Interviewer: The target is V-ATPase subunit E, and the binder is a 68-residue minibinder.
Target sequence: MVLESMDESNSIELFKKALEEEYEKRLEALRKEHEEILTELAAQYRQKTEVEINQIRKMLQAKYEQTLRMEKDNVKGELMDLIYKEINDVYERTLSSLEDHLRRLAFNDQEGYSVLLGRLVKEALMVLGEPAVVVVRPEDKDLLLNHPLIAGVEVDQEDQTLAFGGCKVLDVNTRKKIVDNTIYTRAEKLKEEIRKRLSTKYKEVFDVAEKI
Starting binder sequence: MTEQERIMARLFKIAELNGNDPEYIAIIERVDEQLDAIEADPYGPNYPELLRQLEGEDPSLIGVYEID

Co-folded model of the target and the binder:
Amino acid sequence: MVLESMDESNSIELFKKALEEEYEKRLEALRKEHEEILTELAAQYRQKTEVEINQIRKMLQAKYEQTLRMEKDNVKGELMDLIYKEINDVYERTLSSLEDHLRRLAFNDQEGYSVLLGRLVKEALMVLGEPAVVVVRPEDKDLLLNHPLIAGVEVDQEDQTLAFGGCKVLDVNTRKKIVDNTIYTRAEKLKEEIRKRLSTKYKEVFDVAEKI
Amino acid sequence: MTEQERIMARLFKIAELNGNDPEYIAIIERVDEQLDAIEADPYGPNYPELLRQLEGEDPSLIGVYEID
Repeated sequence: MVLESMDESNSIELFKKALEEEYEKRLEALRKEHEEILTELAAQYRQKTEVEINQIRKMLQAKYEQTLRMEKDNVKGELMDLIYKEINDVYERTLSSLEDHLRRLAFNDQEGYSVLLGRLVKEALMVLGEPAVVVVRPEDKDLLLNHPLIAGVEVDQEDQTLAFGGCKVLDVNTRKKIVDNTIYTRAEKLKEEIRKRLSTKYKEVFDVAEKI
Repeated sequence: MTEQERIMARLFKIAELNGNDPEYIAIIERVDEQLDAIEADPYGPNYPELLRQLEGEDPSLIGVYEID
């Protein structure tokens, strides 16, 4: 019977089996450790990637909103420039037409001008309400009609406000009260009215431009 | 392209940037009608009336002052 040989063979085989079991346990433990490390590493990269994506998304949204605001401001600026240009163009055309009309009246239509001058003098005398000296341009000295409040007529060639006609009236006593009914002064005051009328006509356009 | 067309193009562009809100579109269409009315007055606001004011009795166009 080979019991001693069989015992030695069994002892070697039991030792070998135990060694293999210990080796397999160490491999399984190492495999689990690596799986845990990979799982934690994957979780860290997912979180990092999610944070970076959210930061990029917020940055892109902020840039889009800024670009949109800048584009709105640019178009609004262009719109305001176009509106002001239109207003100024209409204003200048109106002034040019009034100036051309005044030149024709003052220099080319003496009969029409004489009627106008009489009206302007009468109006200025009524506003002053006391005896007055009427000051006119040299050309107009002989155009004045009689009026109870006219105490005298003077000319002033150097007064540029009289260049297109009309009159100034001064009180006789002090010469400190002046009623200016020159065509120049009337036109200058009318410029303010023209500006006001234009602003009123464009009011809805201005209101829309400011709202947007 | 006319000045009115340029103004309207900018107004519609601003409306587009605001999502084409129907309220803005309706307002812009009223502005177009107002600009049409202004275009019908080629020399400015009521030029014949301005001439009548310039040549008529109008105390608001008279300068009244006193020298000290």
Both the shapes of the complexes and the verdicts on binding come from computer predictions, not from laboratory measurement. Trial 1 makes two substitutions, Val31 to Trp and Leu61 to Ala. What do the old residues touch?

Designer: Val31, in the binder's second helix, rests against Val205 and Val208 of the target. Leu61, in the loop after the third helix, covers Arg186, Lys189 and Leu190. With both changed, predicted binding is sharply reduced. Trp31 keeps only Val205 and Ala61 only Arg186, while the binder's Leu50 loses Leu190. Probably the small alanine covers too little and the bulky tryptophan finds no better place, but the pair doesn't show which matters more. The starting design stays the best.

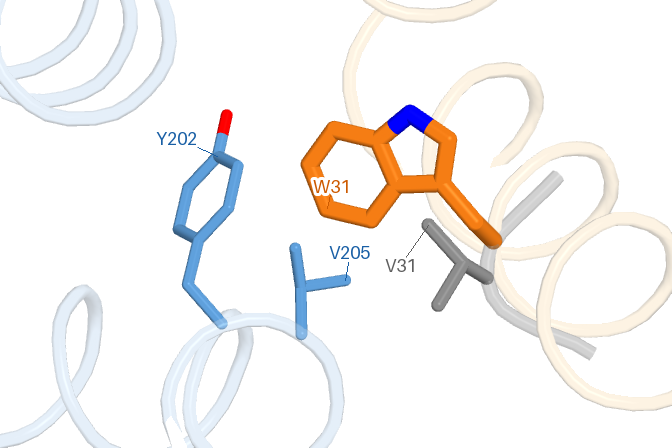
Val31 to Trp, with the old side chain gray, the new one orange and the target's Tyr202 and Val205 blue; the old binder is laid onto the new pose. Only one of the repeated predictions is pictured each time, with dashes for its possible hydrogen bonds; only those that persist from model to model count as bonds in the text.

Interviewer: Trial 2 has Leu54 to Lys, Leu61 to Asp and Glu66 to Leu. Where do those sit?

Designer: Leu54, in the third helix, lies against the target's Leu102, Arg186 and Ala187, and its backbone hydrogen-bonds to Arg186. Leu61 has the contacts just described. Glu66, in the C-terminal strand, sits beside Lys176 and Lys177. Again predicted binding is sharply reduced, and the best design so far stands. The model offers no trustworthy placement for the variant, so there are no new contacts to read. A likely factor is charge: Lys54 and Asp61 replace nonpolar side chains in largely nonpolar surroundings, and Leu66 gives up an acid near two lysines. The three aren't separated.

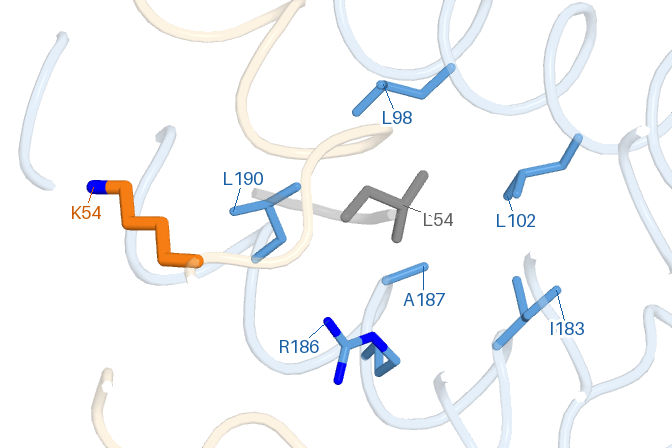
Leu54 to Lys near the target's Leu98, Leu102, Ile183, Arg186, Ala187 and Leu190, with the variant laid onto the earlier design's pose.

Interviewer: Next, trial 3: Asn46 to Gln and Gly56 to Asp.

Designer: Asn46, early in the third helix, only grazes the target's Arg197. Gly56, just after that helix, makes a backbone hydrogen bond to Arg186. Predicted binding is unchanged, so neither substitution is kept. Gln46 now rests on Arg197, and Asp56 keeps the bond to Arg186. That bond comes from the binder's backbone, which may be why a new side chain there matters little.

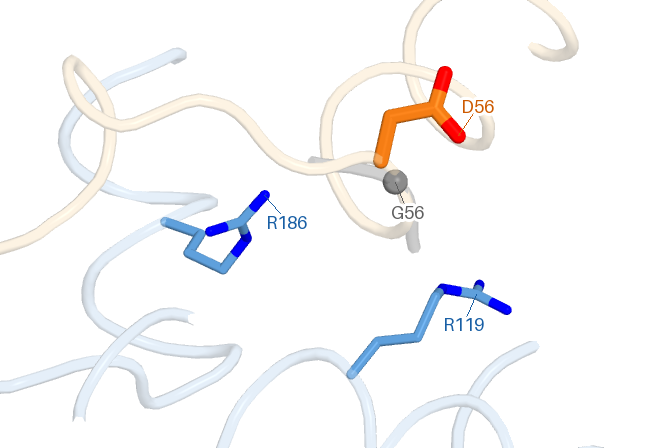
Gly56 to Asp beside the target's Arg119 and Arg186.

Interviewer: Trial 4 moves one step along the loop, with Glu57 to His and Asp58 to Glu. What is there to lose?

Designer: Glu57 lies against the target's Glu123, an acid beside an acid, and Asp58 makes a backbone hydrogen bond to the same residue. The outcome is level: predicted binding is unchanged, and the best design so far remains. His57 turns to Arg119, while Glu58 merely brushes Glu123 without the backbone bond. The binder's Gln53 also loses its hydrogen bond to Arg197. The contacts don't explain why these losses cost nothing.

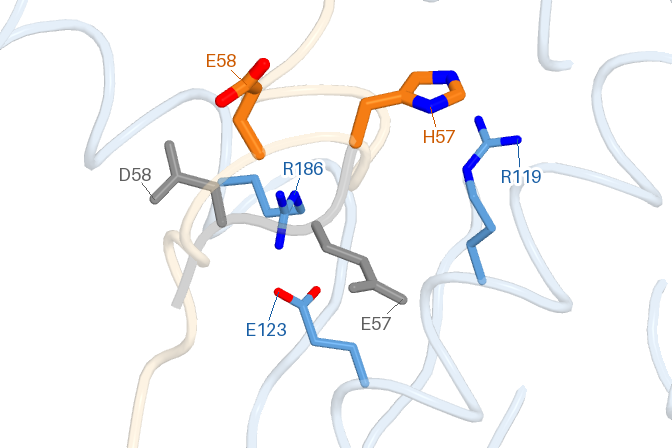
Glu57 to His and Asp58 to Glu near the target's Arg119, Glu123 and Arg186.

Interviewer: In trial 5, Leu51 becomes Trp and Glu55 becomes Val, both in the third helix.

Designer: Leu51 sits on the target's Leu98 and His101. Glu55 hydrogen-bonds to His101, lies against Leu116 and uses its backbone to bond to Arg119. Predicted binding is unchanged, and the substitutions are dropped. Trp51 extends to Leu102 and Leu105. Val55 keeps Leu116 and the backbone bond but not the bond to His101, since valine's side chain has no polar group. Added nonpolar contact may be offsetting lost hydrogen bonding.

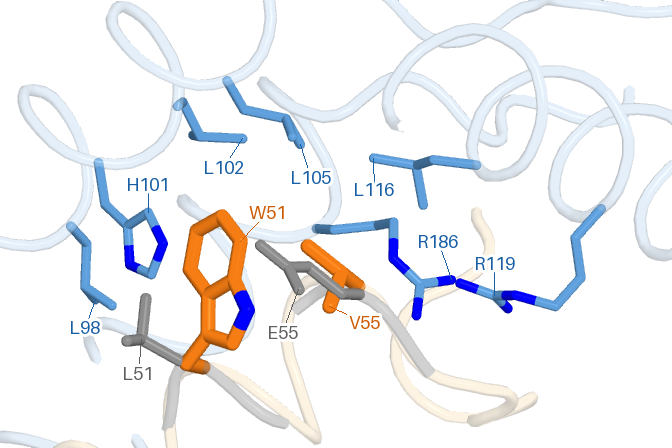
Leu51 to Trp and Glu55 to Val among the target's Leu98, His101, Leu102, Leu105, Leu116, Arg119 and Arg186.

Interviewer: Trial 6 goes to the C-terminal end: Glu66 to Gln and Asp68 to Glu.

Designer: Glu66 lies alongside the target's Lys176 and Lys177, and Asp68, the final residue, has only a fleeting touch on Lys176. Neither swap moves the prediction: predicted binding is unchanged, so the best design so far keeps its acids. Gln66 still rests on Lys176, and Glu68 settles on nothing. Glutamine is uncharged but polar, which may be enough beside a lysine.

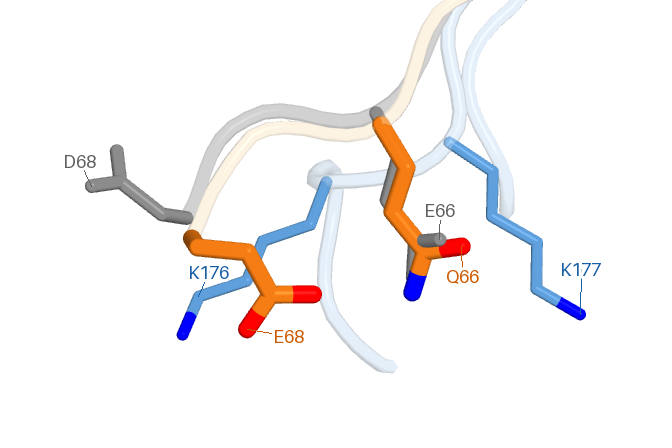
Glu66 to Gln and Asp68 to Glu near the target's Lys176 and Lys177.

Interviewer: Trial 7 combines Asn46 to Ser, Glu57 to Arg and Ile67 to Val. What does Ile67 do?

Designer: Ile67, just past the strand, pairs backbone to backbone with the target's Lys176 and lies against Lys176 and Ile178. Asn46 and Glu57 have the contacts given earlier, with Arg197 and Glu123. Predicted binding is unchanged by the trio, and none is carried forward. Val67 keeps the backbone pairing and Ile178, plausibly because it is still nonpolar. Ser46 loses touch with the target, and Arg57 comes near Arg119, a like charge that brings no visible benefit.

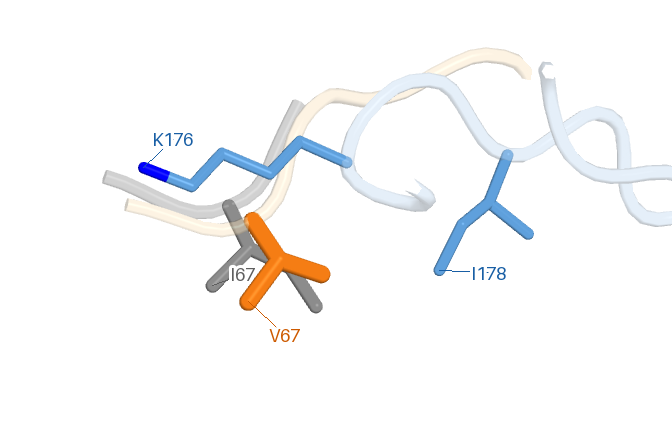
Ile67 to Val beside the target's Lys176 and Ile178.

Interviewer: Trial 8 repeats Ile67 to Val and adds Ile62 to Met.

Designer: Ile62, in the loop before the strand, touches the target's Glu123 and Asn181. Here too, predicted binding is unchanged, and the best design so far stays as it is. Met62 reaches further, adding Ala124, Val127 and Val179 plus a backbone hydrogen bond to Lys189, while Val67 behaves as before. Leu50 loses Arg197, but the contacts don't really explain why the wider reach earns nothing.

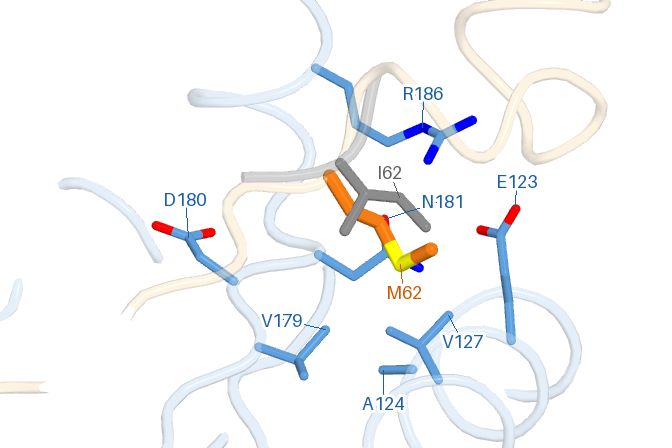
Ile62 to Met among the target's Glu123, Ala124, Val127, Val179, Asp180, Asn181 and Arg186.

Interviewer: Trial 9 has Gln34 to Leu, Tyr43 to Gln and Pro45 to Lys. What are the old contacts?

Designer: Gln34, in the second helix, rests on the target's Glu204. Tyr43, in the loop between the second and third helices, skims Arg93, Thr94 and Ser97, and nearby Pro45 has no steady contact. Predicted binding is improved, and all three substitutions are carried forward. Leu34 adds Val205, a nonpolar partner that suits it. Gln43 lies against Val90 and hydrogen-bonds to Thr94, while Lys45 still touches nothing steadily. Elsewhere, the binder's Arg10 adds a salt bridge to Glu71. The trial can't say which substitution earns the gain.

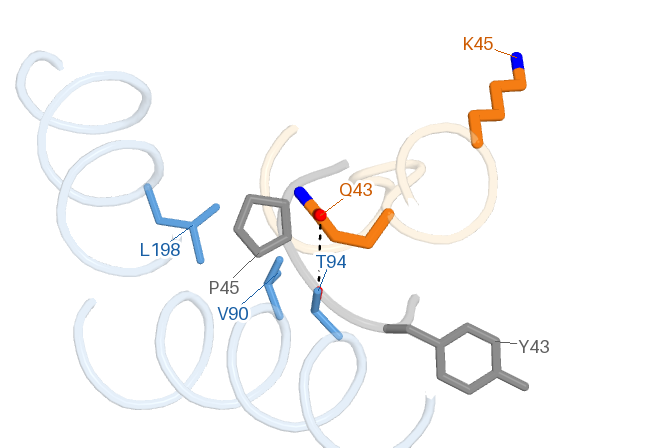
Tyr43 to Gln and Pro45 to Lys near the target's Val90, Thr94 and Leu198, with the old binder laid onto the new pose.

Interviewer: On that new background, trial 10 tries Leu50 to Tyr and Glu57 to Asp.

Designer: Leu50, in the third helix, lies on the target's Leu190 and Ile194, and Glu57 on Glu123. Predicted binding is unchanged, so both revert. Tyr50, larger and aromatic, keeps the old partners and adds Thr94, Leu98 and Arg197. Asp57 barely meets Arg186, and the salt bridge from the binder's Glu3 to Lys85 disappears, which may offset the gain.

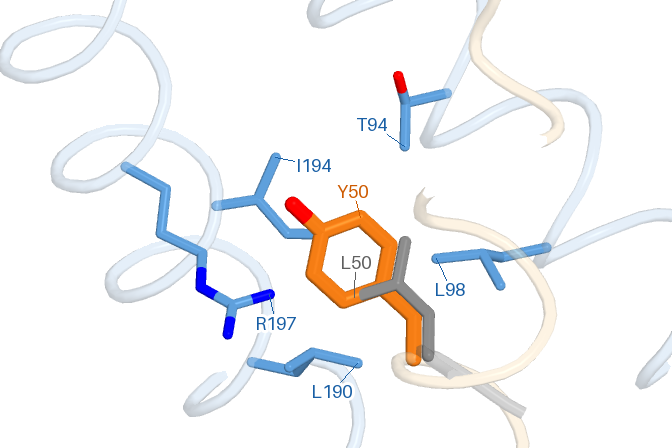
Leu50 to Tyr, in the trial with Asp57, near the target's Thr94, Leu98, Leu190, Ile194 and Arg197.

Interviewer: Trial 11 puts back two starting residues, Leu34 to Gln and Gln43 to Tyr, and adds Ile27 to Thr.

Designer: Ile27, in the second helix, touches the target's Val208, Lys211 and Ile212. Leu34 and Gln43 have the contacts gained in trial 9. Predicted binding is unchanged, and the best design so far keeps Ile27, Leu34 and Gln43. Thr27 holds Val208 and Ile212, Gln34 rests on Val205, and Tyr43 meets Thr94 and Leu198. The salt bridge from the binder's Arg30 to Glu204 is lost. This leaves the source of trial 9's gain open, because undoing two of its substitutions alongside Thr27 costs nothing clear.

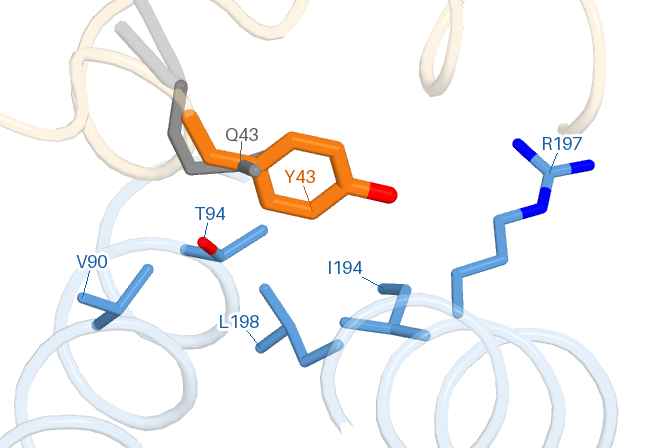
Gln43 to Tyr near the target's Val90, Thr94, Ile194, Arg197 and Leu198.

Interviewer: Trial 12 makes Glu55 to Asp and Tyr65 to Val.

Designer: Glu55 still bonds to His101 and Arg119 and touches Leu116. Tyr65, in the strand, pairs backbone to backbone with the target's Ile178 and lies against it. Predicted binding is unchanged, and neither substitution is kept. The shorter Asp55 retains both hydrogen bonds but loses Leu116. Val65 retains the backbone pairing without the side-chain contact. Those surviving bonds may be what keeps the result level.

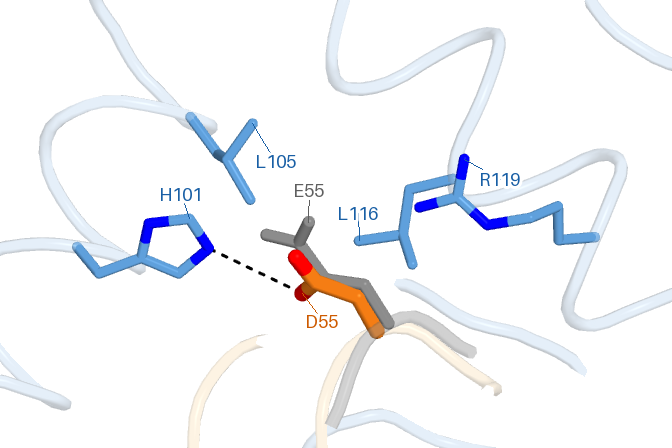
Glu55 to Asp near the target's His101, Leu105, Leu116 and Arg119.

Interviewer: Trial 13 brings back Leu50 to Tyr, this time with Glu3 to Arg.

Designer: Glu3, near the start of the first helix, forms a salt bridge with the target's Lys85, and Leu50 is on Leu190 and Ile194. This time predicted binding is improved, and both substitutions are carried forward. Arg3 switches partner, forming a salt bridge with Asp81 and resting on Leu82. Tyr50 adds Thr94 and Arg197. Since Tyr50 with Asp57 brought no gain, Arg3 may contribute, but it isn't tested alone.

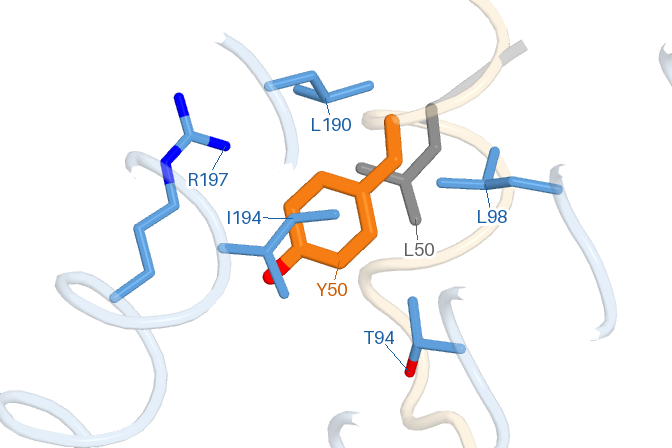
Leu50 to Tyr, in the trial with Arg3, near the target's Thr94, Leu98, Leu190, Ile194 and Arg197.

Interviewer: Trial 14 changes that new residue, Arg3 to Val, along with Leu11 to Asn and Ile62 to His.

Designer: Arg3 has its salt bridge to Asp81. Leu11, in the first helix, sits against the target's Val75 and Ile212, and Ile62 against Glu123 and Asn181. Predicted binding is sharply reduced, so the best design so far is untouched. Val3 and Asn11 make only slight contact, and Arg10 loses its salt bridge to Glu71. His62 does find Val127 and Val179. The likely trouble is a lost charge at 3 and a polar side chain at 11, though the three come as a set.

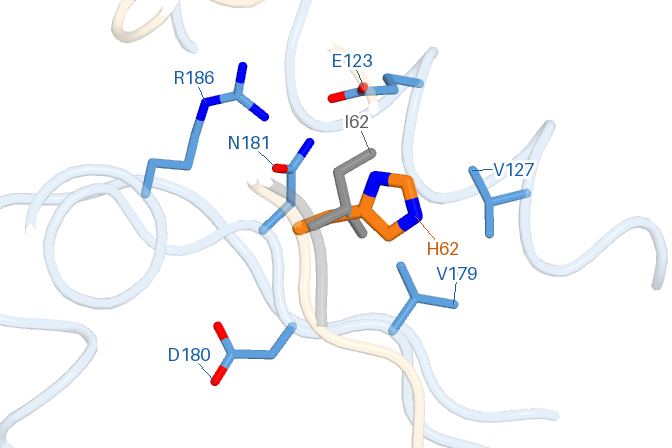
Ile62 to His near the target's Glu123, Val127, Val179, Asp180, Asn181 and Arg186.

Interviewer: Trial 15 has Arg3 to Leu, Ile27 to Ser and Val31 to Ala.

Designer: Arg3 is as before. Ile27 now rests on the target's Lys211 and Ile212, and Val31 on Leu79, Val208 and Ala209. Predicted binding is sharply reduced, and none of the three is kept. Leu3 touches Leu82, Lys85 and Glu86 but can't form a salt bridge. Ser27 keeps only Val208, and Ala31 has little hold on anything. Lost charge and lost nonpolar cover both fit, with no way to divide the blame.

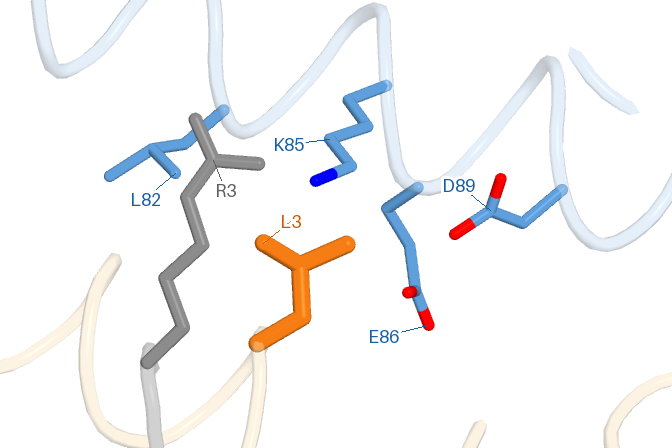
Arg3 to Leu near the target's Leu82, Lys85, Glu86 and Asp89, with the old binder laid onto the new pose.

Interviewer: Which design is the overall best?

Designer: The one from trial 13, carrying Glu3 to Arg, Gln34 to Leu, Tyr43 to Gln, Pro45 to Lys and Leu50 to Tyr. Its predicted binding is greatly improved over the starting design.
Final binder sequence: MTRQERIMARLFKIAELNGNDPEYIAIIERVDELLDAIEADPQGKNYPEYLRQLEGEDPSLIGVYEID

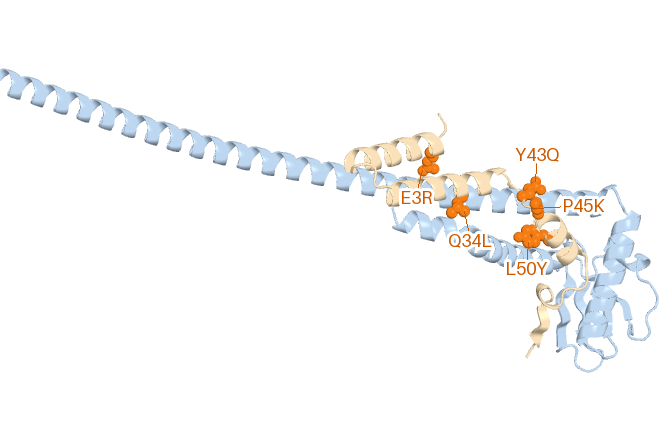
The whole final complex, with the target pale blue, the binder pale orange and the side chains that differ from the start shown as orange spheres.

Interviewer: So what does this target want from a binder?

Designer: In the first helix, the predictions favor basic residues at 3 and 10, facing the target's Asp81, Glu71 and Glu78, and a nonpolar residue at 11, against Val75 and Ile212. Both trials that remove Arg3 fare badly, though always with other changes.

In the second helix, they favor a mid-sized nonpolar residue at 31. Trp and Ala both appear in sharply reduced trials, neither alone. Position 27 seems to accept Thr, while Ser appears only in a losing set. Leu34 suits Val205, but its own value is unproven.

In the third helix, Tyr50 spans Leu190, Ile194 and Arg197, and position 51 takes Leu or Trp. Leu54 and, in the loop beyond, Leu61 look best left nonpolar and large: avoid Lys at 54, and Asp or Ala at 61, with the caution that these were tested in groups.

Along the strand, backbone pairing with Lys176, Ile178 and Asp180 seems to matter more than exact side chains, since Val is tolerated at 65 and 67. Position 66, near two lysines, accepts Glu or Gln; Leu is doubtful there. Positions 46, 56 and 57 appear forgiving, so they offer little to gain.